Student: Which surface of the target does this binder cover?

Tutor: It covers a patch of strands and adjoining loops on OMP138, from Helicobacter. This 82-residue minibinder lays its first helix across the patch, while its second helix reaches the loops. All the structures and binding effects here come from computation rather than measurement.

Student: The target sequence is: MRRLFSSLLLASALIGASQNKPEPLAKNQIFIGATTGFATYRTNKEPWINSFVWGFKGGYQHNFNPYVSLRGQIEYLMAIKPTAFNTLVSSFVGLHLDMVNDFYHKSKYAFGTYIGVGLGYFQGAHTLVSSTDNRSFMGYNGVLDVGFGSTIDKQHRVELGVKIPFGKINAVNNKFLSMDFYYWLASYAYLF

The starting binder is: GPRMERIIELMNQLPLNGYQYAANGIVLFELQKMLAKLQAQKKSKKVKAGIKKTKGYIALTKSKIAKVEKDRAEIIAALRAV

Predicted structure:
Amino acid sequence: MRRLFSSLLLASALIGASQNKPEPLAKNQIFIGATTGFATYRTNKEPWINSFVWGFKGGYQHNFNPYVSLRGQIEYLMAIKPTAFNTLVSSFVGLHLDMVNDFYHKSKYAFGTYIGVGLGYFQGAHTLVSSTDNRSFMGYNGVLDVGFGSTIDKQHRVELGVKIPFGKINAVNNKFLSMDFYYWLASYAYLF
Amino acid sequence: GPRMERIIELMNQLPLNGYQYAANGIVLFELQKMLAKLQAQKKSKKVKAGIKKTKGYIALTKSKIAKVEKDRAEIIAALRAV
């Protein structure tokens, strides 16, 4: 852990030294954004399900320097698979703490990665056309929040990333049914 | 308290009921669309079997929606009784 962290810091410094000098950055920024993408779900060993995802996010970013920031984010994600045979409708609300490392700067563009953890609350319904039962899922789960992104003109941030769960969510009335969920996300945020 | 715990439990059931209603509503809509497409085709043994099967799924889905509606009414009644 210490060697990986030290290596990331050194690599960031070396990349920064080889690029155009970035413009001064505000110390603190509030942001609001929108998210789209898809979610992949699996209940026990059943086939994976892909659902369309949309949502909104907002939070606060503390910029230590042009390269390193700490970000607190709340994100609300809705997902739907509108098919006749295997339908899922769900929502996820998560609180995230992310480290943002914008290691490449050129002109108005900053580019880098982010990594963090979140705690989310998932609710959903999964129905199969061949079953008399309605399946409901509800629970809390931790997620790894990771991806890459670009900040443009210090005000526009676009990201591509994933949320990877630490555990599974059980069905409300059946502890033998559990669901894995993964989010594959693209987002835009405006930074104030 | 016991009253607040009951309220919270019922308030948690209401969104789950809503998700079940939405999921089954989507299934019904897509099945009705599928039925219409099958009914517009030239009747064959395969098309007639598909129509019968789709009508069966529609009936099942309607019964699931009826149960979700009944469950919703019970949740609301329980909330009013608190």

Should I expect V27Q to boost binding?

Tutor: Yes, a large boost is predicted. In the first helix, V27 rests against target A84 and T87. Glutamine keeps the T87 contact, reaches T127 and V129, and hydrogen-bonds to T127 and the A84 backbone. Its longer, polar side chain probably satisfies groups that valine cannot. This becomes the working design.

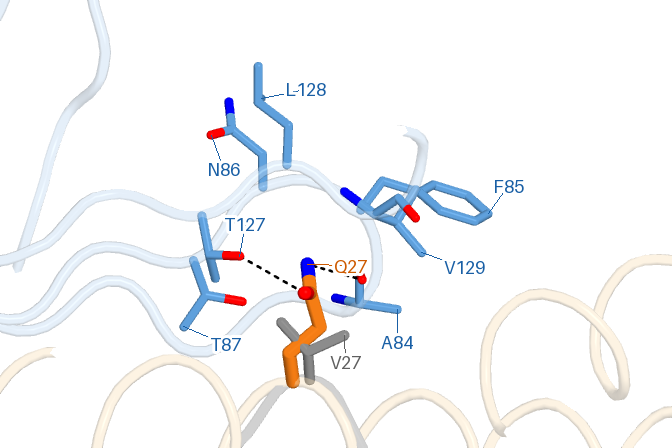
V27Q near target A84, T87, T127 and V129, with the old side chain gray, the new one orange and target residues blue. These views use one predicted model apiece and draw its polar contacts as dashes; the text counts only contacts that most of the models share.

Student: Is binding stronger or weaker with P15N and L16H?

Tutor: Neither; it is predicted to be about equal. In the first helix, N15 turns a grazing contact with target Q123 into a hydrogen bond. H16 bonds to target S136 but gives up leucine's contact with M138, and binder K64 loses its bond to target T127. Gains and losses may cancel, and neither mutation is kept.

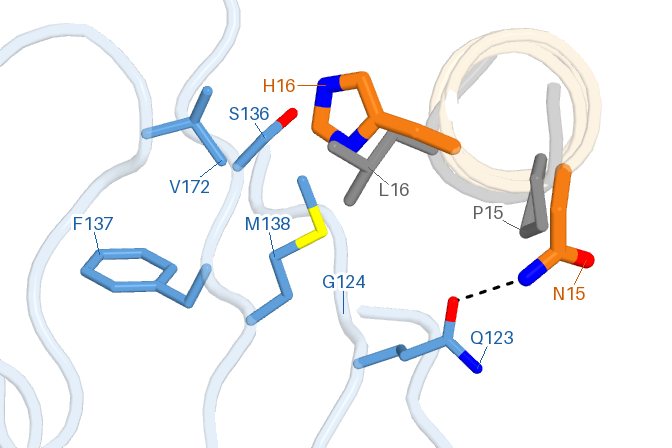
P15N and L16H beside target Q123, S136, M138 and V172.

Student: Weaker or stronger: the binder with A22G?

Tutor: Neither, by the prediction. Alanine and glycine both only brush target V89, so there seems little to lose. A22 stays.

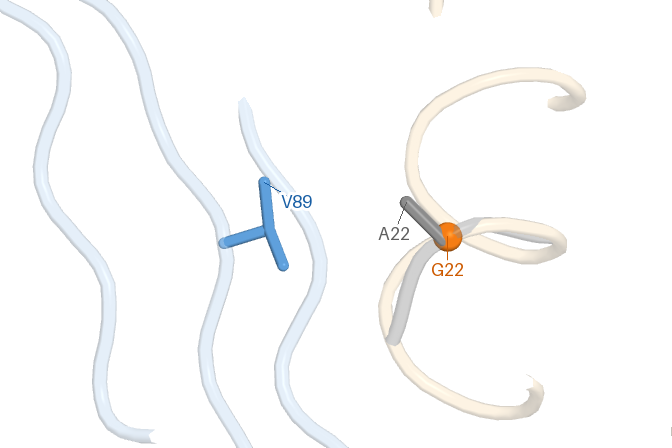
A22G beside target V89.

Student: Were the binder to carry A23N, how would it compare with the working design?

Tutor: It is expected to fare worse. Binder A23 sits against target A125. Asparagine touches more of the strands, bonding to T127 and the backbones of T87, V89 and A125, but binder Q27 and K64 both lose their bonds to T127. It may be crowding out a more valuable interaction from Q27, so A23 remains.

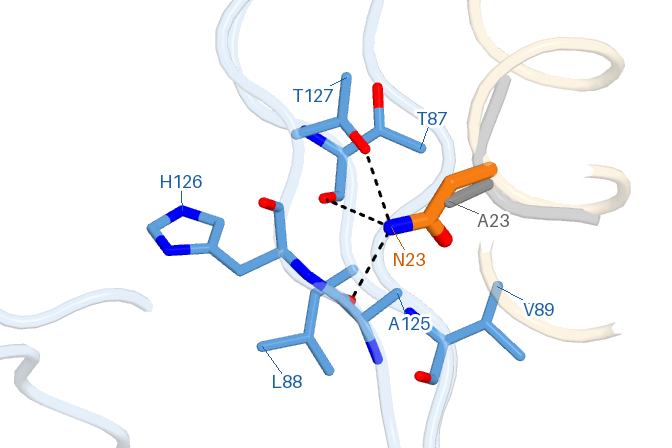
A23N among target T87, V89, A125 and T127.

Student: Should I expect A23F with Q27K to boost binding?

Tutor: No, expect a steep decline. The variant cannot be placed reliably on the target, so its contacts are unknown. Phenylalanine may be too bulky beside target A125, and lysine may not replace glutamine's hydrogen bonds, but this trial cannot separate the two. Both are dropped.

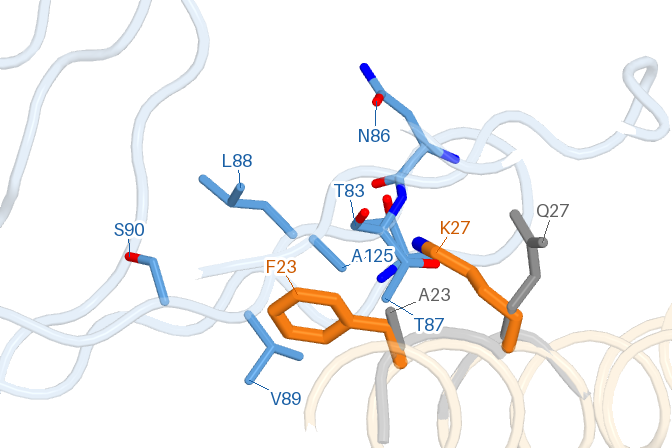
A23F and Q27K, laid onto the earlier design's pose, near target T83, T87, V89 and A125.

Student: Which word fits binding with Q27W and L60K: stronger or weaker?

Tutor: Weaker, and the predicted drop is large. Again, no trustworthy arrangement emerges. Tryptophan removes the amide that bonds to target A84 and T127, while lysine replaces a second-helix leucine lying against target T132. I suspect the loss of Q27, though either mutation could contribute. Neither is kept.

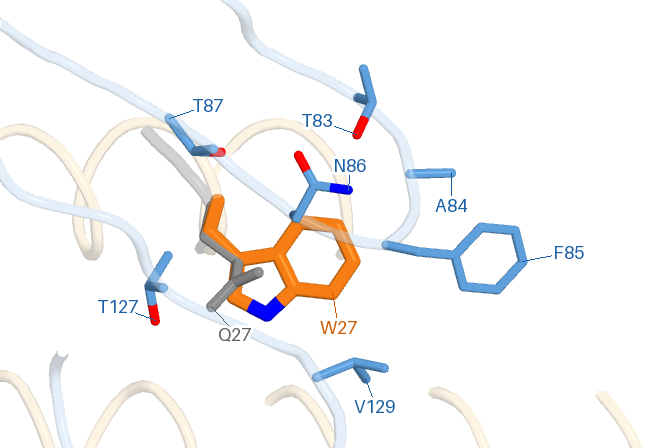
Q27W near target A84, T87, T127 and V129.

Student: Is the binder weaker or stronger with P15T and A22Y?

Tutor: Neither, as modelled. T15, like proline, hardly reaches target Q123. The larger Y22 makes fuller contact with target V89, but binder Q27 loses its packing against target T127, and K64 its bond there. The working design stands.

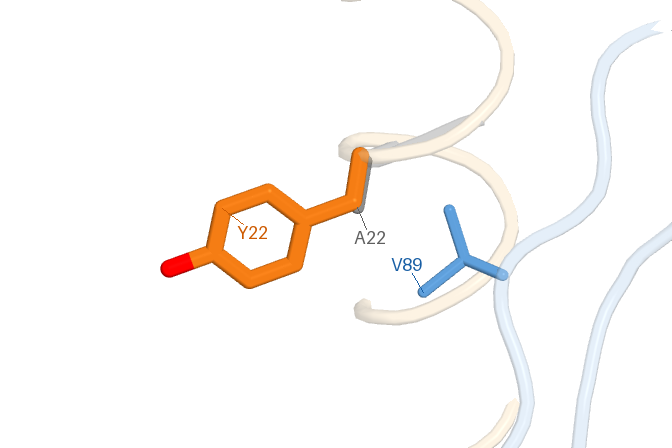
A22Y beside target V89.

Student: How would the binder fare with M34V?

Tutor: It is predicted to be on par with the working design. M34, in the first helix, leans on target F85, whereas the shorter valine only grazes A84. That methionine contact appears dispensable, although M34 stays.

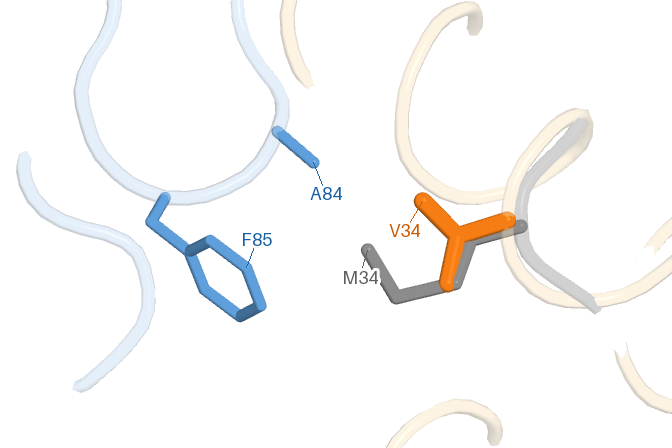
M34V near target A84 and F85.

Student: Should I expect a boost from L60V?

Tutor: No, expect no real change. Shortening the side chain leaves only a faint contact with target T132, which suggests that this packing contributes little. L60 is retained.

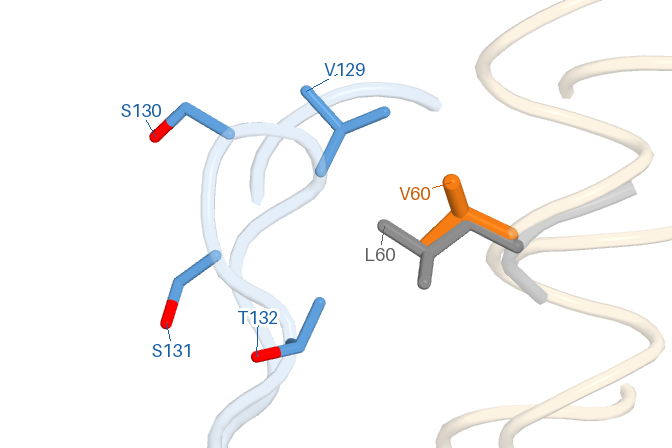
L60V beside the target loop from V129 to T132.

Student: Pick the word for binding when N12D accompanies L60V: stronger or weaker?

Tutor: Neither; the computed result is about equal. In the first helix, D12 settles against target M138, which asparagine only skims, while V60 again loosens the contact with target T132. Neither is carried forward.

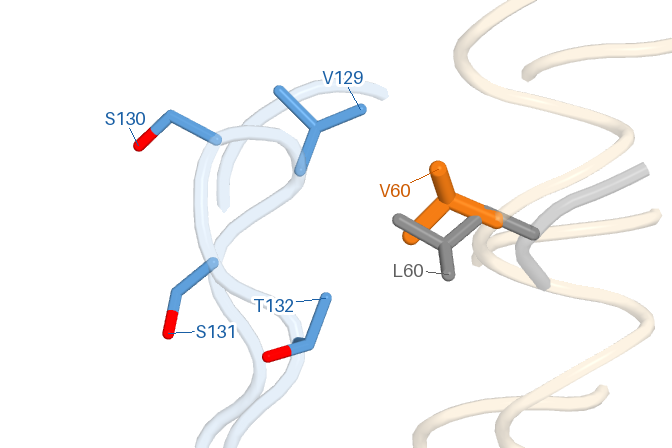
L60V near target S131 and T132.

Student: Weaker or stronger: the binder with L16N and N24L?

Tutor: Stronger, the prediction says. N16 only skims target S136, M138 and V172, where leucine sits snugly. Farther along the first helix, L24 trades a hydrogen bond to target N134 for packing against T127, while binder Q27 loses its packing there and K64 its bond. Leucine may suit the threonine's methyl group, but neither mutation is tested alone. Both enter the working design.

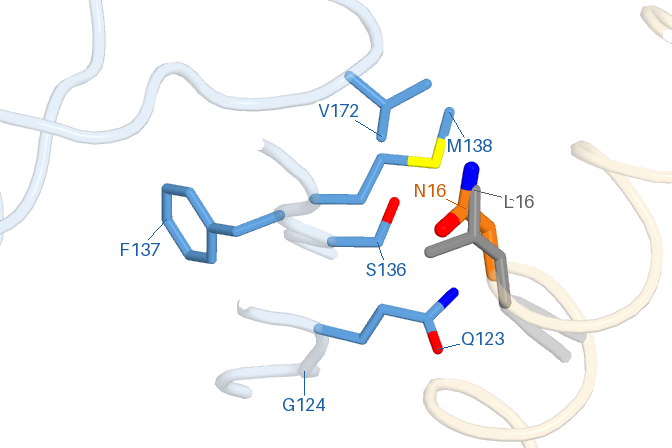
L16N near target Q123, S136, M138 and V172.

Student: Were the binder to carry Q20V and M34K, how would it fare?

Tutor: Expect it to match the new working design. In the first helix, Q20 lies against target N134 and S136, and valine shifts that to A125 and N134. K34 loses methionine's contact with target F85 and finds no lasting partner. The pair is not adopted.

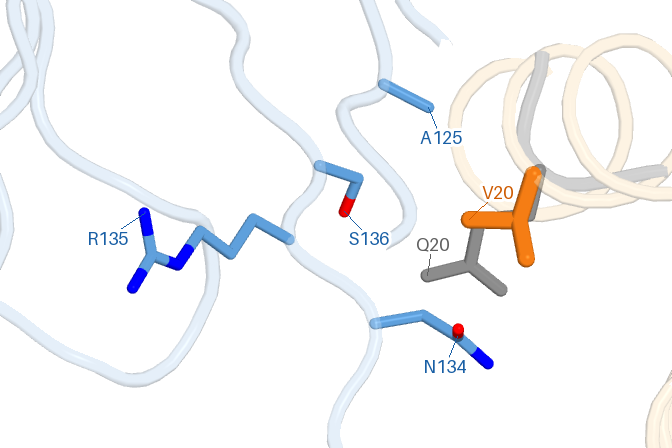
Q20V among target A125, N134 and S136.

Student: Should I expect P15T with Q20V to boost binding?

Tutor: Yes, a boost is predicted. V20 again exchanges target S136 for A125, a plausible partner for a small nonpolar group, and T15 stays as marginal to target Q123 as proline. Binder Q27 regains packing against target T127 but loses it at T87 and V129. Each mutation also appears in a neutral pair, and the contacts do not clearly explain why this combination helps. Both join the working design.

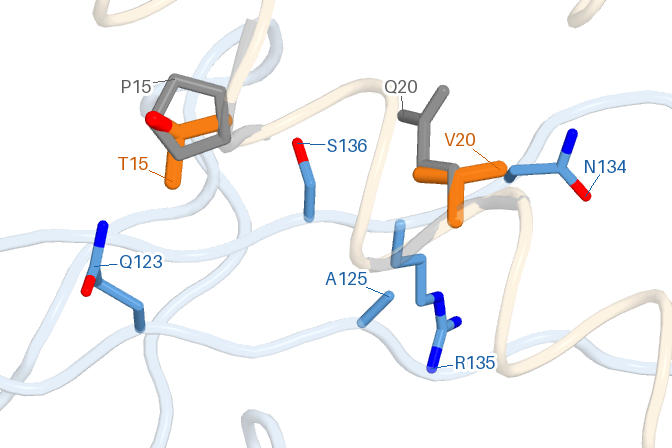
P15T and Q20V near target Q123, A125, N134 and S136.

Student: Is binding stronger or weaker with L24P?

Tutor: Far weaker, as predicted. L24 contacts target T127 and N134, and proline keeps only N134. Binder Q27 also loses its hydrogen bonds to T127, and new contacts from binder N16, V20 and A23 do not compensate. Proline lacks the backbone hydrogen-bond donor a helix needs, so it may distort this stretch. L24 stays.

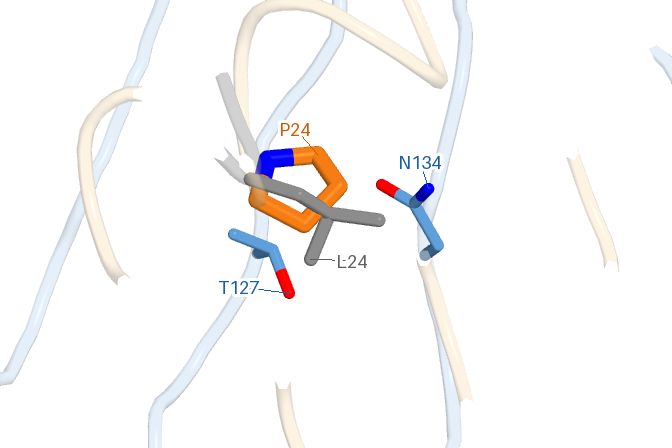
L24P beside target T127 and N134.

Student: Weaker or stronger: the binder with T15Q and Y57W?

Tutor: Neither; modelled binding is about the same. Q15 forms a hydrogen bond to target Q123 that threonine lacks. In the second helix, W57 covers target F85 and V129 just as tyrosine does, so either ring seems to serve. Neither mutation is kept.

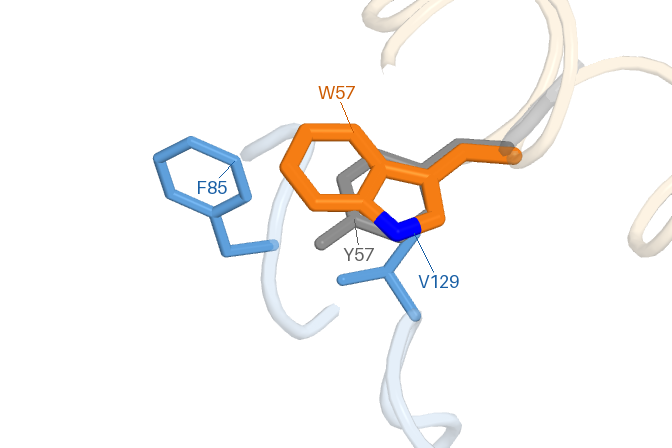
Y57W beside target F85 and V129.

Student: Which design comes out best overall?

Tutor: The one carrying P15T, L16N, Q20V, N24L and V27Q. It is predicted to bind far better than the starting binder, with a confidently modelled interface.

Its sequence is: GPRMERIIELMNQLTNNGYVYAALGIQLFELQKMLAKLQAQKKSKKVKAGIKKTKGYIALTKSKIAKVEKDRAEIIAALRAV

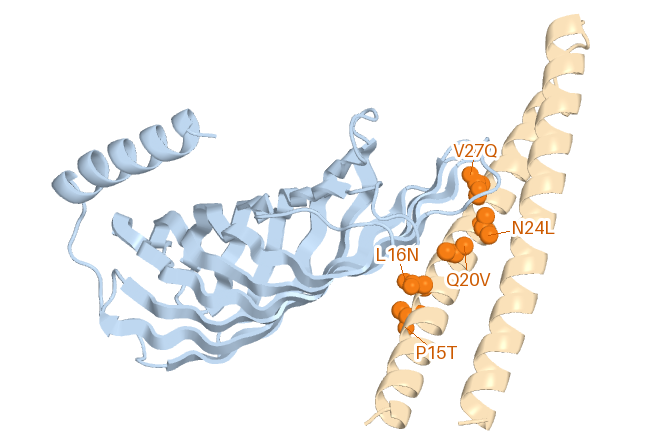
The whole final complex, with the target pale blue, the binder pale orange and side chains that differ from the start as orange spheres.

Student: What does this target want from a binder?

Tutor: The predictions most clearly favor glutamine at binder position 27, bonding to target T127 and the A84 backbone. Nearby, they favor a small A23 and nonpolar V20 and L24 facing target A125, T127 and N134, though V20 and L24 show gains only alongside T15 and N16, respectively.

Binder Y19 bonds to target S91, I26 and L31 supply nonpolar packing, E30 lies along the target loop at P82 to A84, and binder K64 bonds to the backbone of target L128 and S131. These positions are never varied, so their importance is inferred from contacts alone. An aromatic ring at binder position 57 covers target F85 and V129, while binder positions 12, 22, 34 and 60 tolerate at least some change.

The predictions disfavor proline at 24, the larger side chains tried at 23, and the pairs that put lysine or tryptophan at 27. Extra hydrogen bonds do not assure a predicted gain, especially when they come at the expense of those from Q27.